Side-chain changes in a minibinder against a DUF433 domain-containing protein

A tyrosine stands out on one helix of the target, a DUF433 domain-containing protein from a candidate division KSB1 bacterium, with small and nonpolar residues to one side and lysines and an arginine to the other. The 64-residue minibinder laid two helices across this surface. All structures and outcomes here were computed, not measured.

Target sequence: MTRRTFGEYLVADPNICHGRLTFKGTCILVEDVLDMVSKGMNWDDIISEWHGSLTREAIMEAVSLAGEAYGEKKEKRRKARSHVSARRTHARQPA

Starting binder: SYEEMFDEAMDEAVDEVADELEAALAANRRAGGTARRRLRRRITQIRARLIYKILKKVRKRMNQ

The predicted pose of the binder on its target:
């Protein structure tokens, strides 16, 4: 696996935390932080867990990417179904 | 491949949160005031859970 960046603050680097997604310049796992967000934890408390190595902007970006990924998957599924449907219209019209 | 594992994990995780996320998004479009603020926080929590699930599923596949 090769080093990959996601947005401005996220990286999956095989030499850092076994290639898991982390915040750039740290070994803070994105999954651990987003688990806390998903449970409604106060973001100031989340940030204090890592002594200033984590920023609100980084958390915001991670959550934004989730919304973008969800929308992209929905759109791909909608297009796939529409394409199949459109392709069958000629075959279904008898004289 | 790594991209295939990630895509499969994303599909599974999206399916697991879709009903909850779609309901919250629909409610948010109709809401105003305090209810809208509460729904925006909930949508943020659901989106955070989505990425958490994706990454956890990818990690499981990588360890096999």
């Amino acid at each position: 696996m090769t080093r990959r960046t996601f947005g401005e603050y996220l990286v999956a680097d095989p030499n850092i935390c076994h290639g898991r997604l982390t915040f750039k310049g740290t070994c803070i796992l994105v999954e651990d932080v987003l688990d806390m967000v998903s449970k409604g934890m106060n973001w100031d408390d989340i940030i204090s867990e890592w002594h200033g190595s984590l920023t609100r902007e980084a958390i915001m970006e991670a959550v934004s990417l989730a919304g973008e990924a969800y929308g992209e998957k929905k759109e791909k599924r909608r297009k796939a179904r529409s394409h199949v449907s459109a392709r069958r219209t000629h075959a279904r019209q008898p004289a | 491949s790594y991209e295939e594992m990630f895509d499969e994990a994303m599909d599974e995780a999206v399916d697991e949160v879709a009903d909850e996320l779609e309901a919250a998004l629909a409610a948010n479009r109709r809401a105003g005031g305090t209810a809208r603020r509460r729904l925006r926080r909930r949508i943020t929590q659901i989106r955070a859970r989505l990425i958490y699930k994706i990454l956890k599923k990818v990690r499981k596949r990588m360890n096999q």

Each mutant was made from, and compared with, the working design, meaning the best so far. Mutations are always in the binder.

Mutant 1. Alanine 48, on the binder's second helix, was changed to isoleucine. The alanine had nestled against the target's Leu34, Val37 and Ser38. In the model, the mutation appeared to leave the binder far worse at binding. No reliable pose emerged, probably because a branched side chain could not fit where a methyl group had sat.

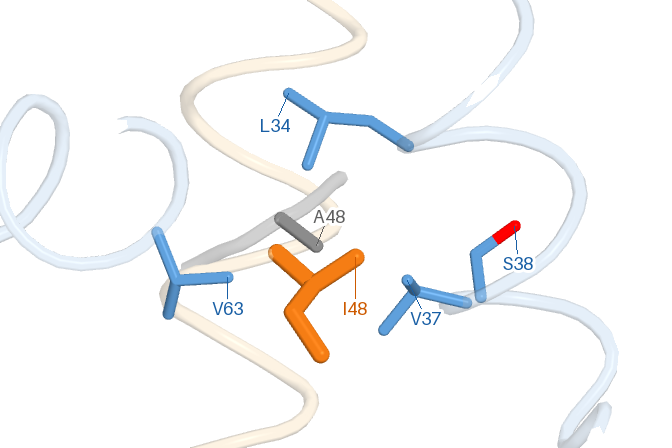
Alanine 48 to isoleucine, with the old side chain gray, the new one orange, and the target's Leu34, Val37, Ser38 and Val63 blue. Here and below, any dashes link polar atoms that lie close in one sampled model; the discussion ignores those that don't recur across predictions.

Mutant 2. Alanine 48 to serine was paired with leucine 50 to valine. The alanine had faced the target's Leu34, Val37 and Ser38, and the leucine had leaned on its Tyr70. This mutant was predicted to perform far worse than the working design, and its placement was uncertain. Burying a hydroxyl may have been costly, or valine may have fallen short of the tyrosine; the effects could not be separated.

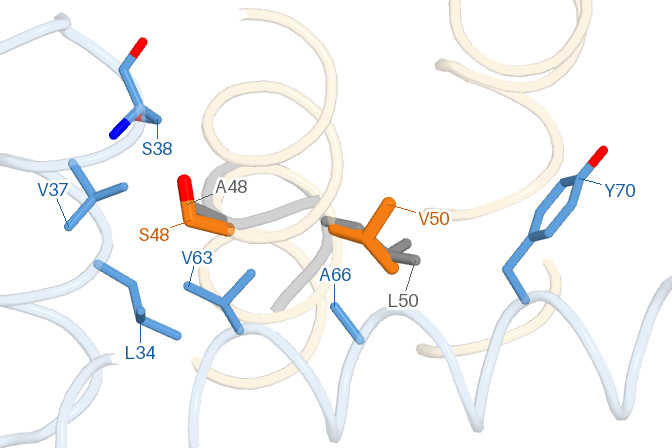
Alanine 48 to serine and leucine 50 to valine, with the target's Leu34, Val37, Ser38 and Tyr70.

Mutant 3. Glutamate 3 to glutamine came with methionine 62 to tryptophan. The glutamate had formed a salt bridge with the target's Arg4, while the methionine only grazed its Met1 and His18. With both mutations, the binder was predicted to bind less tightly. There was no dependable pose to inspect, but the lost charge and the bulky indole were both plausible causes.

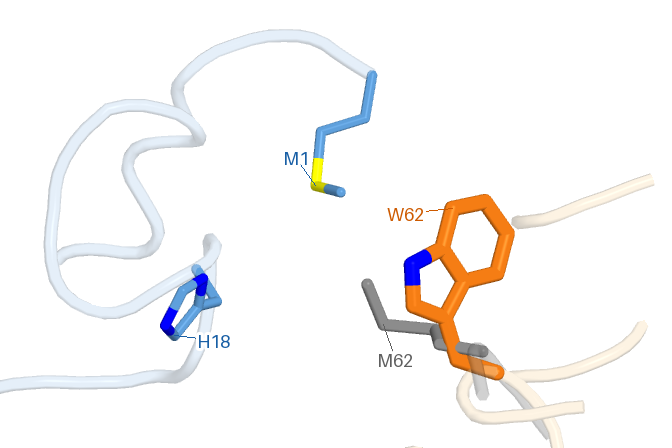
Methionine 62 to tryptophan, beside the target's Met1 and His18.

Mutant 4. Alanine 48 to leucine again replaced the methyl group lying against the target's Leu34, Val37 and Ser38. The modelled binder came out far worse at binding and could not be placed with confidence. Leucine branches farther from the backbone than isoleucine, so their shared problem was probably bulk.

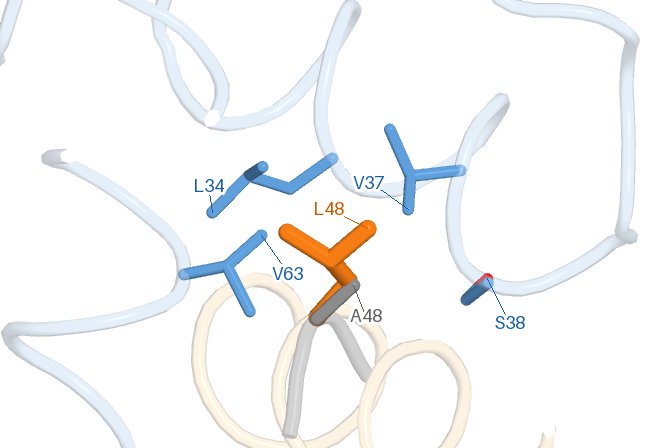
Alanine 48 to leucine, laid onto the earlier design's pose, with the target's Leu34, Val37, Ser38 and Val63.

Mutant 5. Alanine 18 to glutamate, on the first helix, was combined with tyrosine 52 to valine, on the second. The alanine had scarcely reached the target's Tyr70, and the binder's tyrosine had rested on the target's Glu31 and Asp35. The mutant performed far better in the prediction and became the working design. Glu18 formed salt bridges with the target's Lys74 and Arg77, while Val52 met its Leu34 and Asp35. Charge pairing and a compact nonpolar contact could each have helped, but neither was tested alone.

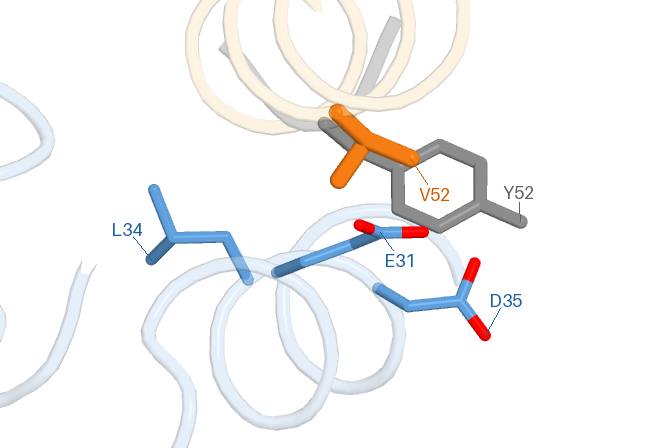
Tyrosine 52 to valine, with the target's Glu31, Leu34 and Asp35.

Mutant 6. Isoleucine 51 to serine accompanied leucine 55 to arginine. The isoleucine had touched the target's Leu34 and Ala66, and the leucine its Leu21 and Glu31. With these mutations, predicted binding was much weaker, and no convincing pose remained. Putting a small polar group and a charge against this largely nonpolar surface probably disrupted the core of the interface.

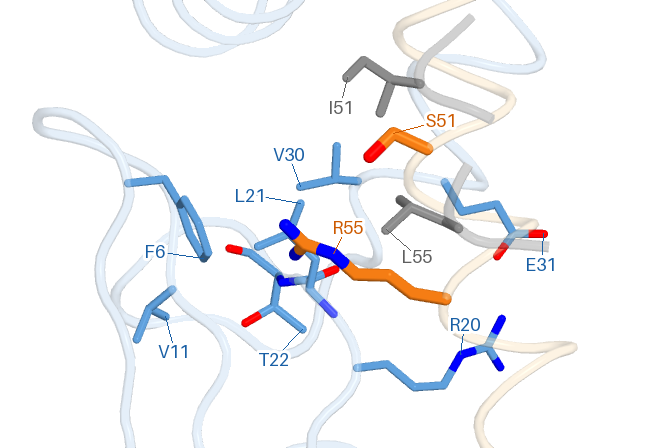
Isoleucine 51 to serine and leucine 55 to arginine, laid onto the earlier design's pose, near target residues including Arg20, Leu21, Val30 and Glu31.

Mutant 7. Arginine 47 to phenylalanine was made with arginine 59 to glutamine. Arg47 had lain over the target's Val63 and Gly67; Arg59 had paired with its Glu31, close to the like charge of its Arg20. In the model, the binder appeared no better or worse, and the mutations were not kept. Phe47 contacted the target's Ala66, Gly67 and Tyr70. Gln59 still touched the target's Arg20 but shed both the attraction and the repulsion, which may have cancelled.

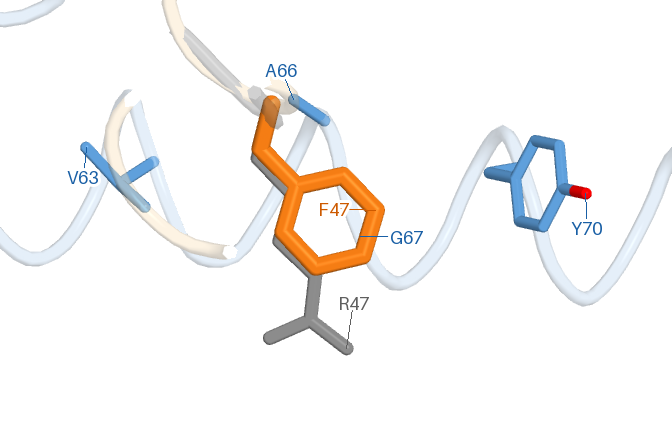
Arginine 47 to phenylalanine, with the target's Val63, Ala66, Gly67 and Tyr70.

Mutant 8. Glutamate 3 to aspartate shortened the acid paired with the target's Arg4. This mutant was predicted to outperform the working design and replaced it. Asp3 kept the salt bridge; elsewhere, the binder's Met62 gained contact with the target's Gly19, and Arg47 left the target's Val63. A shorter side chain may cost less flexibility to hold in place, though the contacts did not clearly explain the gain.

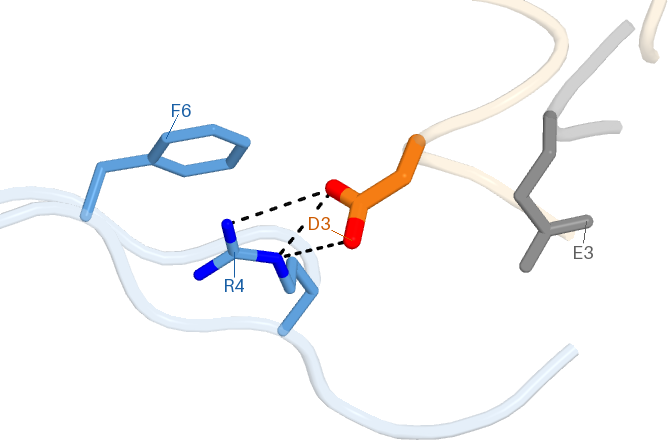
Glutamate 3 to aspartate, beside the target's Arg4 and Phe6.

Mutant 9. Arginine 59 to asparagine removed the charge lying between the target's Glu31 and Arg20. The binder was expected to bind about as tightly, and the arginine stayed. Asn59 hydrogen-bonded to the target's Glu31 and still touched its Arg20. Relief from repulsion may have offset the loss of the salt bridge.

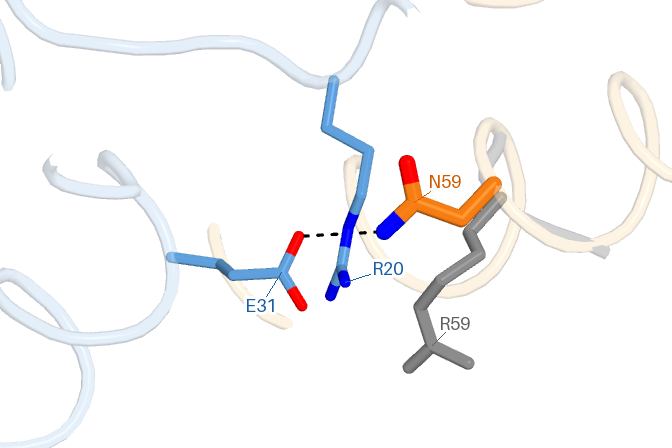
Arginine 59 to asparagine, with the target's Arg20 and Glu31.

Mutant 10. Phenylalanine 6 to methionine replaced a binder ring that only brushed the target's Ala69. Modelled binding was essentially unchanged, so the mutation was dropped. Met6 found no lasting partner on the target, and the neighbouring Tyr2 and Asp3 of the binder lost some packing. The ring had apparently contributed little.

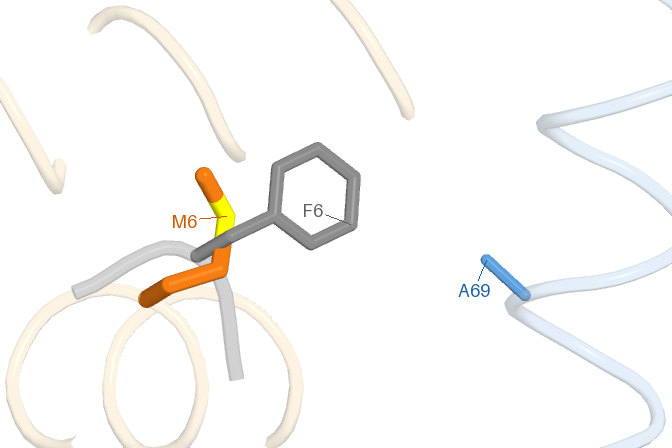
Phenylalanine 6 to methionine, near the target's Ala69.

Mutant 11. Threonine 44 to tryptophan was joined by glutamine 45 to histidine. The threonine had touched the target's Val63, and the glutamine its Ser38 and Gly40. The mutant's computed performance fell far below that of the working design. Yet Trp44 reached the target's Trp43, Met60 and Val63, and His45 its Val37, Ser38 and Gly40, so the contacts alone did not explain the loss. The rings may have crowded the close approach around the binder's Ala48, a turn away.

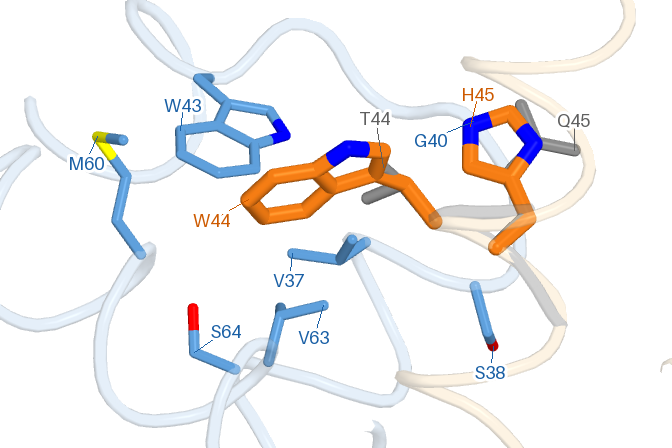
Threonine 44 to tryptophan and glutamine 45 to histidine, with the target's Val37, Ser38, Gly40, Trp43, Met60 and Val63.

Mutant 12. Glutamate 22 to aspartate shortened a residue that lay against the target's Tyr70 and Lys74, hydrogen-bonding to the first and forming a salt bridge with the second. Predicted binding was about as tight, and the glutamate was retained. Asp22 lost the packing but preserved the polar interactions, suggesting that the carboxylate mattered more than its stalk.

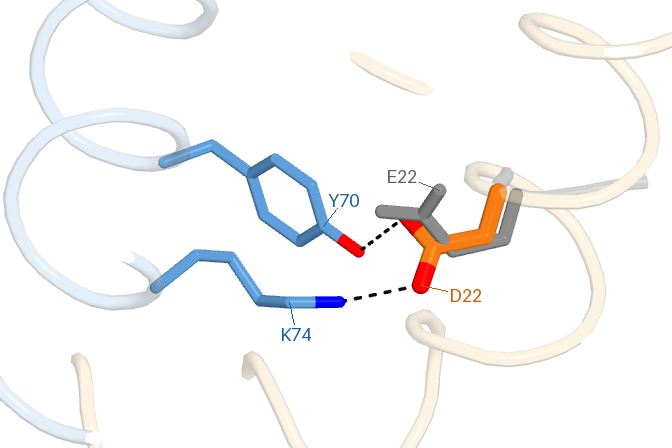
Glutamate 22 to aspartate, with the target's Tyr70 and Lys74.

Mutant 13. Methionine 10 to leucine came with isoleucine 51 to leucine. The methionine had contacted the target's Ala69, Tyr70 and Lys73, and the isoleucine its Leu34, Leu65 and Ala66. In the model, the pair left the binder better at binding, and both entered the working design. Leu10 sat against the target's Ala69 and Lys73, and Leu51 against its Leu34, Ala62 and Leu65. The binder's Arg47 and Leu50 also picked up the target's Val63 and Ala66, respectively. A better nonpolar fit seemed likely, although neither mutation could be credited alone.

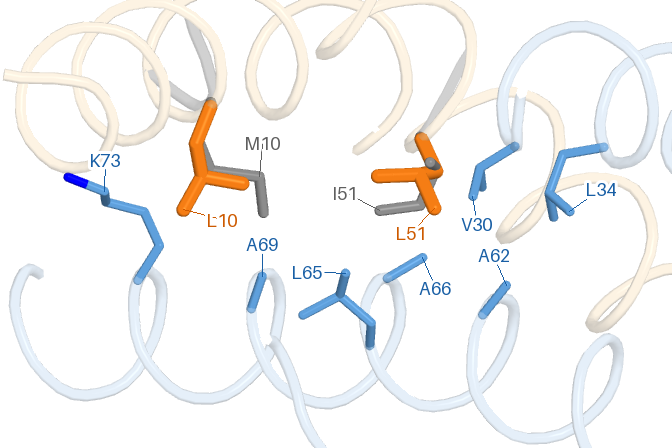
Isoleucine 51 to leucine and methionine 10 to leucine, with the target's Leu34, Ala62, Leu65, Ala66, Ala69 and Lys73.

Mutant 14. Aspartate 7 to alanine and aspartate 15 to isoleucine removed acids paired with the target's Lys73 and Arg77, respectively. The mutant was predicted to perform on par with the working design and was not adopted. Neither new residue held a steady contact, and the binder's Asp11 lost its hold on the target's Arg77. The remaining acids may have been enough for this basic patch.

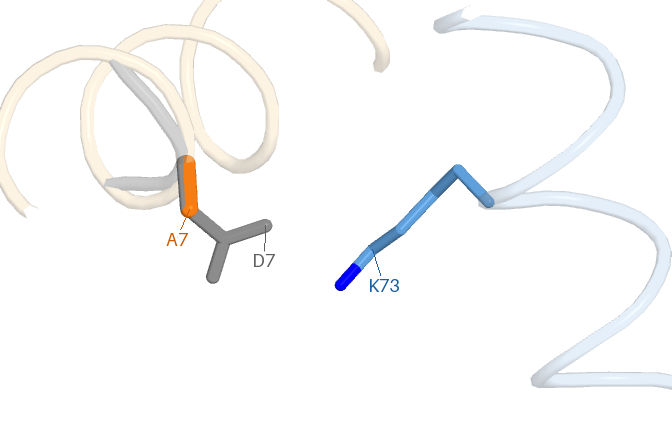
Aspartate 7 to alanine, near the target's Lys73.

Mutant 15. Valine 14 to alanine was combined with glutamate 18 to leucine. The valine had rested against the target's Tyr70, Lys73 and Arg77, and the glutamate had bridged its Lys74 and Arg77. With these mutations, the binder was predicted to hold less tightly. Ala14 made no persistent contact, and Leu18 touched the target's Tyr70 instead of the basic residues. Lost packing, lost charge pairing or both could have been responsible.

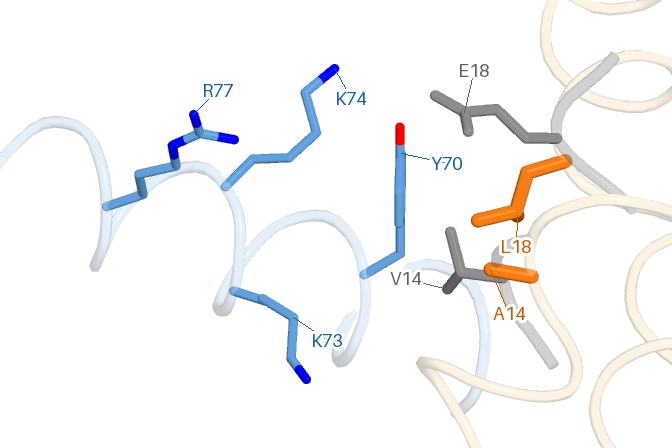
Glutamate 18 to leucine and valine 14 to alanine, with the target's Tyr70, Lys73, Lys74 and Arg77.

Mutant 16. Arginine 47 to leucine altered the side chain covering the target's Val63 and Gly67. The modelled binder was neither better nor worse, and the working design stood. Leu47 kept those contacts and added the target's Ala66, which the binder's Leu50 gave up. As the earlier phenylalanine also suggested, this position seemed to use a carbon surface without needing a charge.

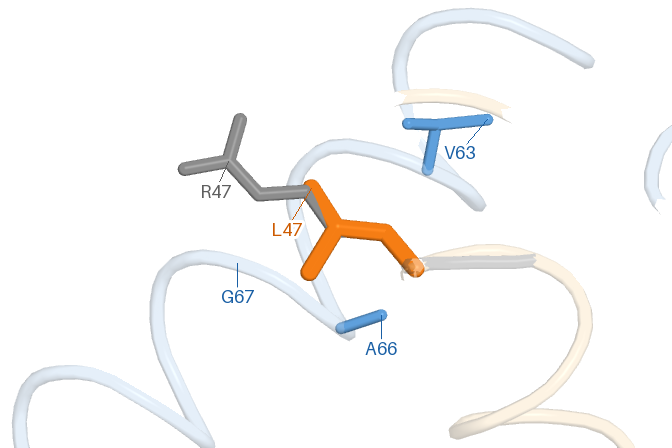
Arginine 47 to leucine, with the target's Val63, Ala66 and Gly67.

Mutant 17. Leucine 10 to alanine trimmed the side chain touching the target's Ala69 and Lys73. The mutant roughly matched the working design in the prediction and was not carried forward. Ala10 had no stable target contact, while the binder's Phe6 reached the target's Leu65 and Glu18 reached the target's Tyr70. This tolerance hinted that Leu51 mattered more in mutant 13, though the new contacts may have compensated.

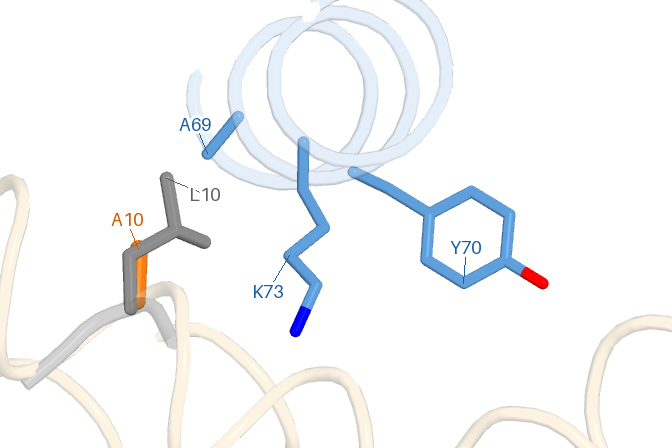
Leucine 10 to alanine, with the target's Ala69, Tyr70 and Lys73.

The best design overall was mutant 13, which had a confidently modelled interface and was predicted to bind far better than the start. It carried glutamate 3 to aspartate, methionine 10 to leucine, alanine 18 to glutamate, isoleucine 51 to leucine and tyrosine 52 to valine.

Final binder: SYDEMFDEALDEAVDEVEDELEAALAANRRAGGTARRRLRRRITQIRARLLVKILKKVRKRMNQ

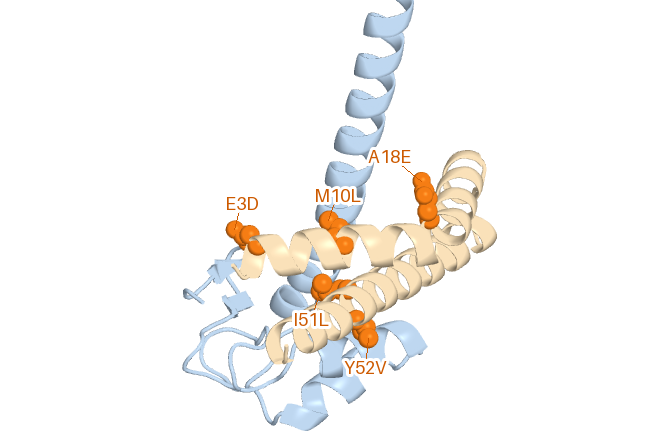
The whole final complex, with the target pale blue, the binder pale orange, and side chains that differ from the start as orange spheres.

On the binder's second helix, the predictions favored a close, nonpolar fit around the target's Leu34: alanine at 48, leucines at 50, 51 and 55, and a compact valine at 52. Alanine 48 had the clearest support, since the others were varied only in pairs. On the first helix, they favored valine at 14 against the target's Tyr70, acids at 18 and 22 facing its Lys74 and Arg77 patch, and aspartate at 3 beside its Arg4. Binder positions 6, 7, 10, 15, 47 and 59 tolerated the substitutions tried. The predictions argued against bulk at 48 and, on the evidence of paired mutations, against large rings at 44 and 45, polar or charged residues at 51 and 55, and giving up the packing at 14 together with the charge at 18.